Interviewer: The target is a WWE domain-containing protein from Mucorineae: MAVEWVYASGSNWVRFDVESQHIIEELWLRDAATWFNSQSFRGPVYVDTSEMVVMYGSTAYTIARRSL

The starting minibinder is: SNEEAAELGFDLDAVLEAIERGDRRAWNLSGYSEEQLRVIATALAEQGSANALRVYLFYVVALIAQRPSPELYELMYEVRQRLKAAKRREAAQ

A model of the two together, with the target as the first chain:
Amino acid sequence: MAVEWVYASGSNWVRFDVESQHIIEELWLRDAATWFNSQSFRGPVYVDTSEMVVMYGSTAYTIARRSL
Amino acid sequence: SNEEAAELGFDLDAVLEAIERGDRRAWNLSGYSEEQLRVIATALAEQGSANALRVYLFYVVALIAQRPSPELYELMYEVRQRLKAAKRREAAQ
């Protein structure tokens, strides 16, 4: 089943770059959280799928897993 | 403490109550000084509810974004484990 990962930017859902999506999917399957460098944010982010959040700096964005 | 918050010009009880009732605007701590944030973070850690620990986790993550250290990563892990436990405890109530 194809899936995508998105984050909330204002009133829009924005797709993560492909590499970030692969990392986030692995986190989701393992119920884990990590820091990684995301092309979508051009820098380090913290992602916690149990909280459905990505943090960049001090800003938290809601994330979601959507079936394609 | 409430005494420290009063000296720093903010109402700690109001901040904690907004966080506890799930007001997402109150989960954004960007408007506070470093000193104010230390007082708030201490209170959040003592509170230990899921909402308090979530905001505390966000604070620790923001500190790591500014200046990472092994100590801050260890704290982040500990807070995340406490948050998971609090969520389980509250779901069982």

Designer: All structures here are modelled, so every binding effect is a prediction, not a measurement.

Interviewer: Suppose someone swaps L57→V, I64→L and R80→E into the binder. Is that an upgrade?

Designer: No, a large predicted downgrade. Binder L57 grazes target Y46 and D48, and I64 rests on target W35. Binder R80 forms a salt bridge with target D48 and hydrogen bonds to the target's S50 and D31 backbone. The mutant has no reliable pose. Glutamate may repel those acidic residues, but the mutations aren't separated.

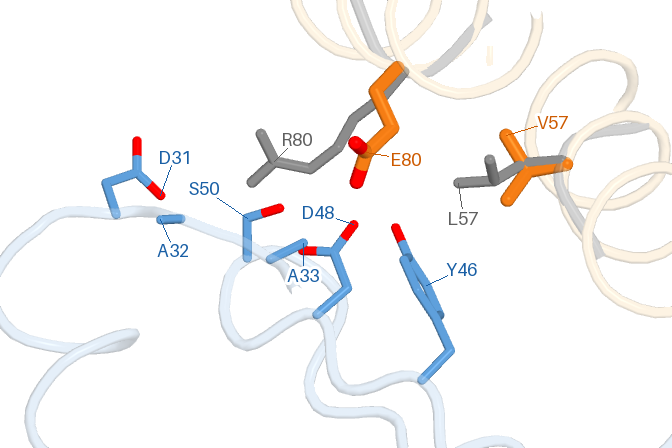
Binder R80→E and L57→V on the earlier pose near target D31, Y46 and D48, with old side chains gray, new ones orange and target residues blue. Only one of the repeated predictions is pictured each time, with dashes for its possible hydrogen bonds; the discussion ignores those that don't recur across predictions.

Interviewer: Would I regret ordering R80→L alone?

Designer: Probably; predicted binding gets far worse, with no convincing placement. Arginine, on binder helix 5, also lies against target A32 and A33. Leucine could offer such packing but no charge or hydrogen bonds, so those probably matter.

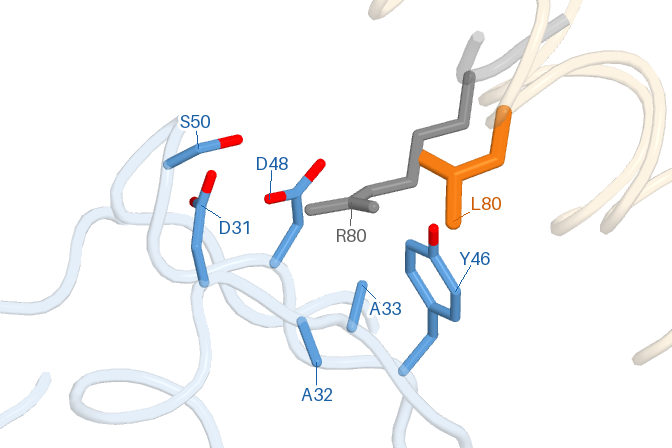
Binder R80→L near target D31, A32, A33 and D48.

Interviewer: Is a mutant with R24→Q, L53→W and L83→V expected to keep, gain or lose binding?

Designer: Likely to gain, and it becomes the incumbent. Binder loop residue Q24 brushes target T62, where arginine had no stable contact. Binder position 53 still has no steady partner, and V83 meets target E51 as leucine did. New hydrogen bonds join the backbones of binder L29 and target S58, and binder R54 to target E51's backbone. The fit may shift subtly, though no single mutation can be credited.

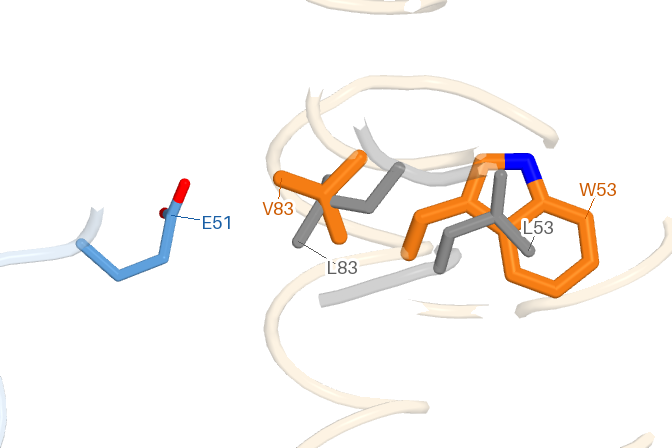
Binder L83→V and L53→W, shown with target E51.

Interviewer: Is F58→E with R80→H an improvement over the incumbent?

Designer: No, a long step backward in the predictions, leaving no dependable pose. F58, on binder helix 4, covers target V53, M55 and A60. Glutamate seems ill suited to that hydrophobic patch, while the shorter, mostly neutral histidine is unlikely to preserve arginine's salt bridge.

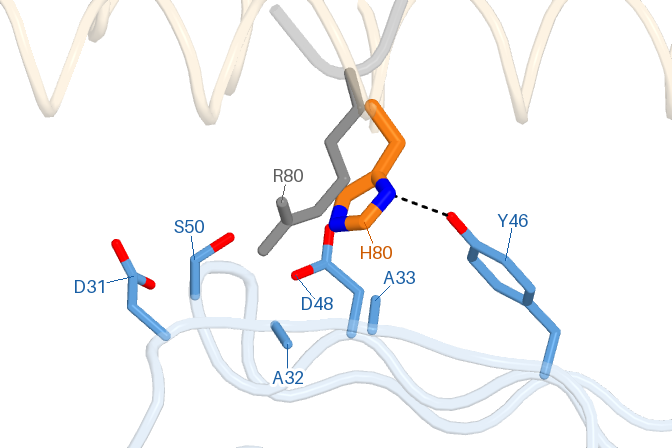
Binder R80→H near target D31, D48 and S50.

Interviewer: Does F58→Y with Y73→E show enhanced affinity?

Designer: No, modelled affinity is greatly diminished. Binder Y58 covers the same patch as phenylalanine, while E73 gives up tyrosine's faint contact with target W35. Binder Q24 even gains a hydrogen bond to target T62, so the contacts hardly explain the drop.

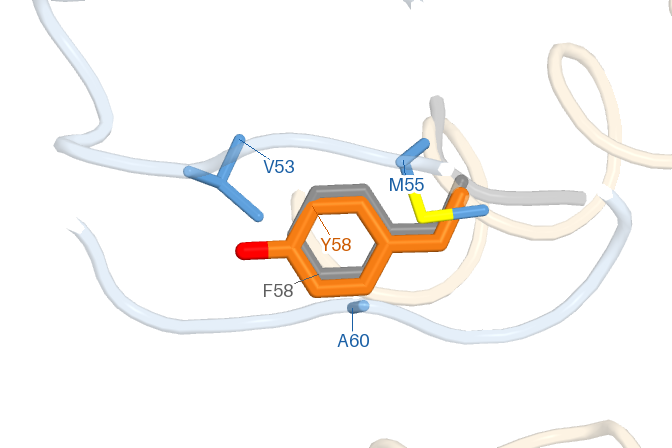
Binder F58→Y beside target V53, M55 and A60.

Interviewer: Suppose F58→Y comes with S49→T instead. An upgrade?

Designer: No, a steep computed downgrade. Binder loop position 49 has no lasting target contact either way. Tyrosine again preserves the packing, but binder L29 loses its backbone bond to target S58. The added hydroxyl is the shared suspect, although it never appears alone.

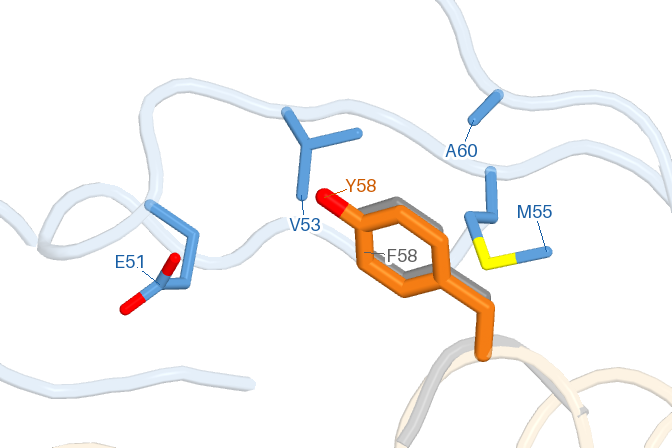
Binder F58→Y with target E51, V53, M55 and A60.

Interviewer: Would I regret ordering F58→R with K87→R?

Designer: No, predicted binding improves, and both carry forward. Binder R58 packs only against target M55 here, while R87 retains lysine's salt bridge to target E51 and hydrogen bond to target S50's backbone. Binder R80 gains a salt bridge with target D31, though binder L29 and R54 lose their bonds to the target backbone. Position 58 evidently needn't be aromatic, but either mutation could drive the gain.

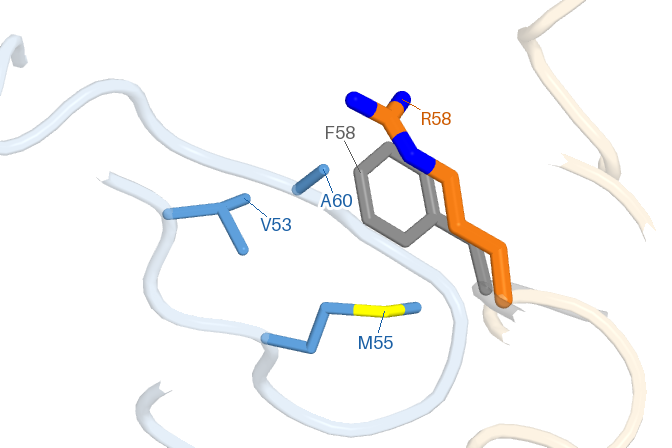
Binder F58→R beside target V53, M55 and A60.

Interviewer: Should I expect L57→Y to keep, gain or lose binding?

Designer: Likely to gain, making this the incumbent. Leucine, on binder helix 4, only skims target Y46 and D48. Tyrosine packs against and hydrogen-bonds to both, and reaches target E51. Its longer, polar-tipped side chain seems to fill that space well, outweighing binder R80's lost bond to target S50.

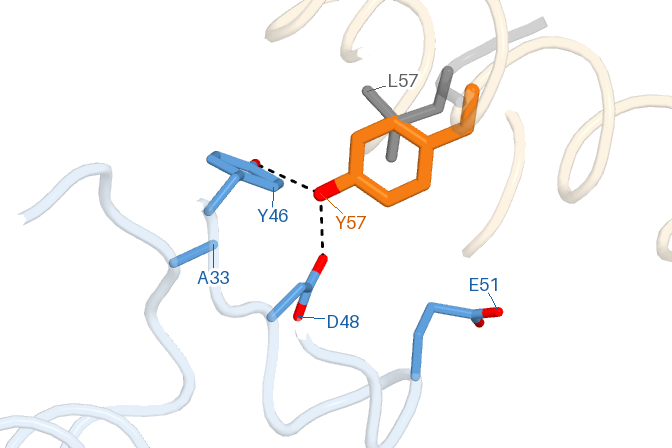
Binder L57→Y among target Y46, D48 and E51.

Interviewer: Do R54→E, V83→L and K84→L improve on the incumbent?

Designer: No, they're a major predicted step backward, with no trustworthy pose. In the incumbent, binder R54 pairs with target E51, which binder V83 grazes, and binder K84 pairs with target D31. Losing those salt bridges is the likelier cause, since the starting binder accommodates L83.

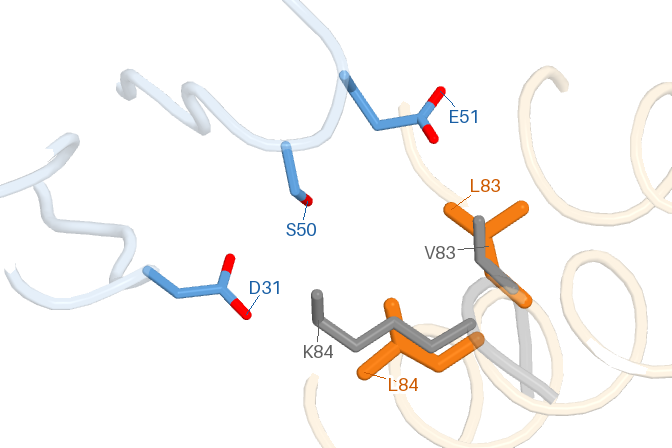
Binder K84→L and V83→L on the earlier pose near target D31, S50 and E51.

Interviewer: Does L29→F enhance affinity?

Designer: No, computed affinity is sharply diminished. Leucine in this binder loop lightly touches target S58, and phenylalanine packs against it more fully. That added contact doesn't explain the loss.

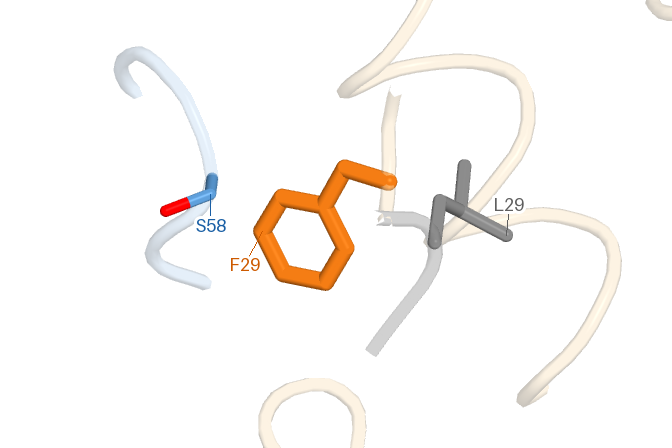
Binder L29→F beside target S58, with the old binder laid onto the new pose.

Interviewer: Suppose someone swaps in R80→Q. Is that an upgrade?

Designer: No, a large predicted downgrade. Glutamine hydrogen-bonds to target D48 but loses arginine's packing and its salt bridges to target D31 and D48. Binder K84 also lets go of target D31, and binder R58 of target A60, which it reaches in the incumbent. Polarity without charge appears insufficient.

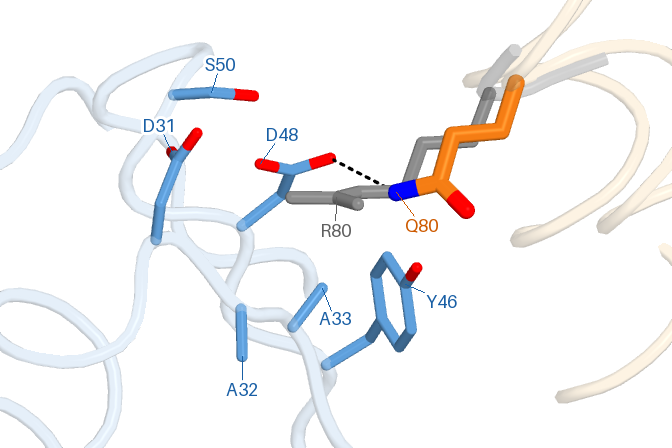
Binder R80→Q near target D31, A33 and D48.

Interviewer: Would I regret ordering R54→Y, V61→W and A62→H together?

Designer: Probably; expected binding gets much worse, and the placement becomes uncertain. Binder V61 nestles against target W35, Y46 and M55, and binder A62 against target S58. Bulkier replacements may crowd these spots, while tyrosine cannot reproduce binder R54's salt bridge.

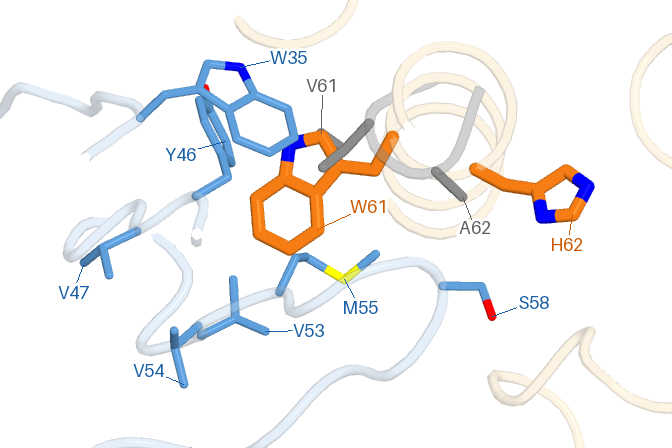
Binder V61→W and A62→H on the earlier pose near target W35, Y46, M55 and S58.

Interviewer: Is Y57→L with R87→K expected to keep, gain or lose binding?

Designer: Likely to lose. Binder L57 again only skims target Y46 and D48. Binder K87 holds the salt bridge to target E51 but drops the backbone bond to target S50. Binder R80 regains target S50, while binder R58 leaves target A60. The decline fits tyrosine's earlier benefit, though lysine may contribute.

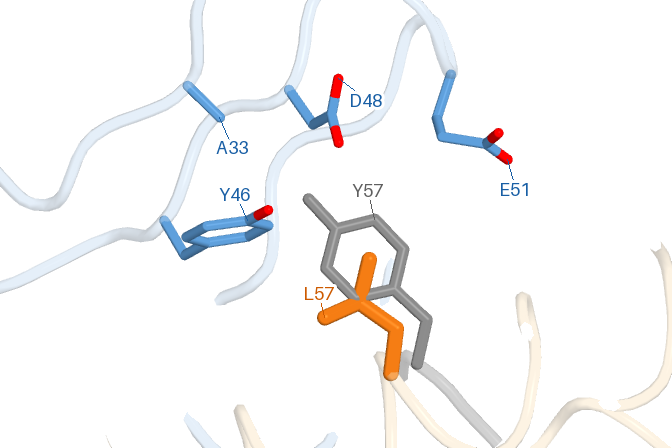
Binder Y57→L among target Y46, D48 and E51.

Interviewer: Are L29→D, S30→L and R58→K an improvement?

Designer: No, a big modelled step backward. Binder loop positions 29 and 30 lose their light touch on target S58, and lysine keeps target M55 but not A60. Arginine's broad, flat tip may cover that patch better, but the loop mutations could matter as much.

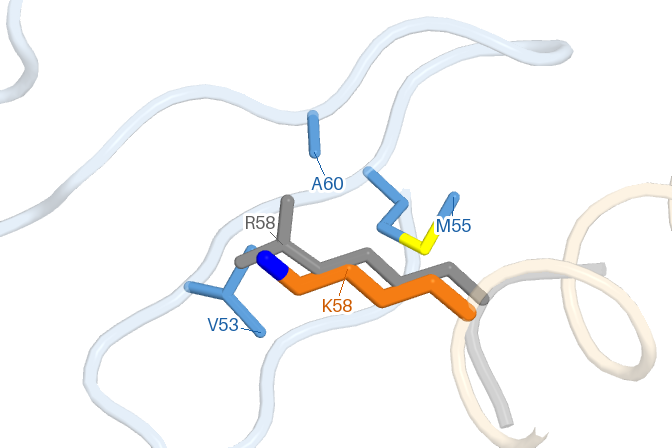
Binder R58→K beside target V53, M55 and A60.

Interviewer: Does Y57→F with R87→E show enhanced affinity?

Designer: No, predicted affinity is much diminished, and no credible pose emerges. Phenylalanine lacks the hydroxyl that bonds to target Y46 and D48, and glutamate puts a like charge where arginine pairs with target E51. Either could be responsible.

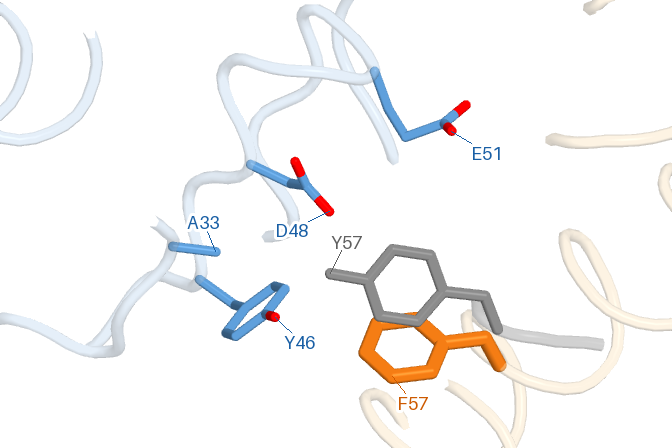
Binder Y57→F among target Y46, D48 and E51.

Interviewer: Suppose V83→H goes in. An upgrade?

Designer: No, a severe computed downgrade. Histidine presses against target E51, which valine only brushes. However, binder Y57 loses contact with that glutamate, and binder R80 loses its salt bridge to target D31 and packing on target D48. The ring may unsettle more valuable neighbours.

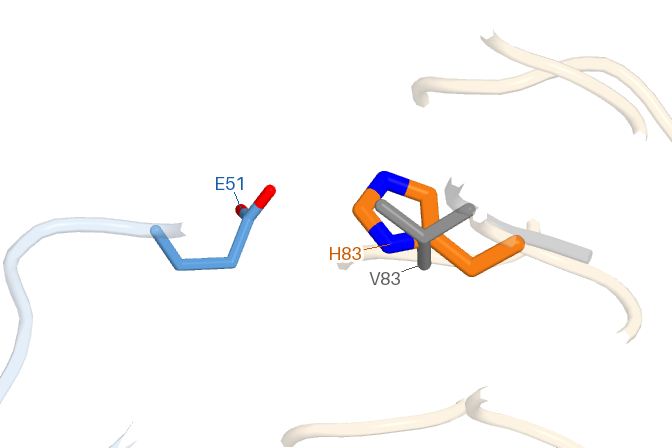
Binder V83→H beside target E51.

Interviewer: Would I regret ordering R80→L on this incumbent?

Designer: Probably; predicted binding gets far worse, again without a reliable pose. Leucine cannot form arginine's salt bridges to target D31 and D48, and the gains elsewhere apparently don't compensate.

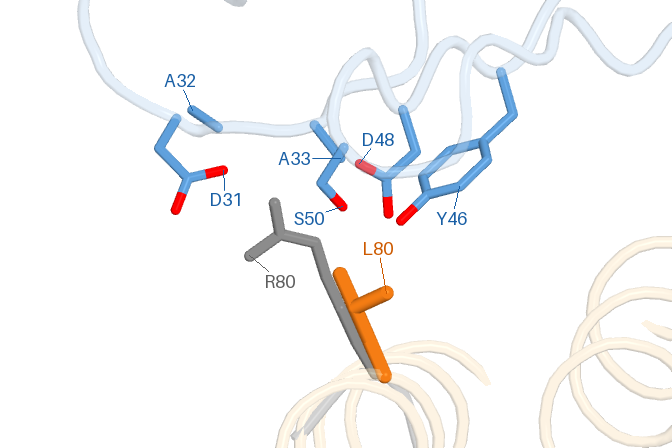
Binder R80→L on the earlier pose near target D31, A33 and D48.

Interviewer: Which design comes out best?

Designer: The one carrying R24→Q, L53→W, L57→Y, F58→R, L83→V and K87→R. Its predicted binding is far better than the start's, with a confidently modelled interface: SNEEAAELGFDLDAVLEAIERGDQRAWNLSGYSEEQLRVIATALAEQGSANAWRVYYRYVVALIAQRPSPELYELMYEVRQRVKAARRREAAQ

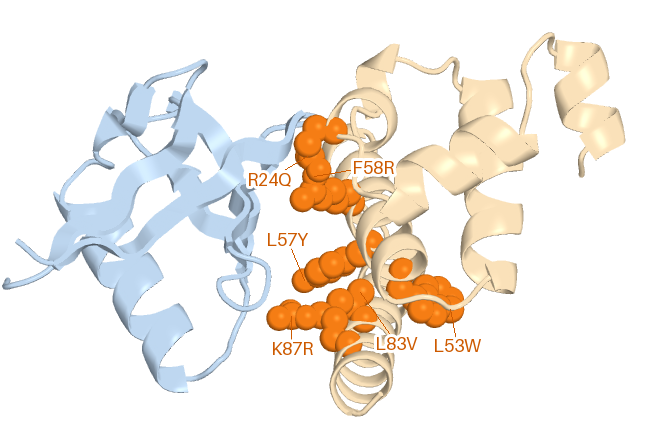
The final complex, with the target pale blue, the binder pale orange and side chains that differ from the start as orange spheres.

Interviewer: What does this target want from a binder?

Designer: The predictions favor positive side chains on helices 4 and 5, facing the target's acids. Binder R80 against target D31 and D48 is the clearest case, supported by binder K84 at target D31 and binder R54 and R87 at target E51. They also favor tyrosine at binder 57, bonding to target Y46 and D48. Binder V61, A62, I64, A65 and M76 supply nonpolar packing around target W35, Y46, M55, G57 and S58, while phenylalanine or arginine at binder 58 covers target M55.

They argue against replacing binder R80, or introducing F29 or H83. On evidence from combined mutations only, they also discourage acids at binder 54, 58 and 87, tyrosine at 58, and bulk at 61 and 62.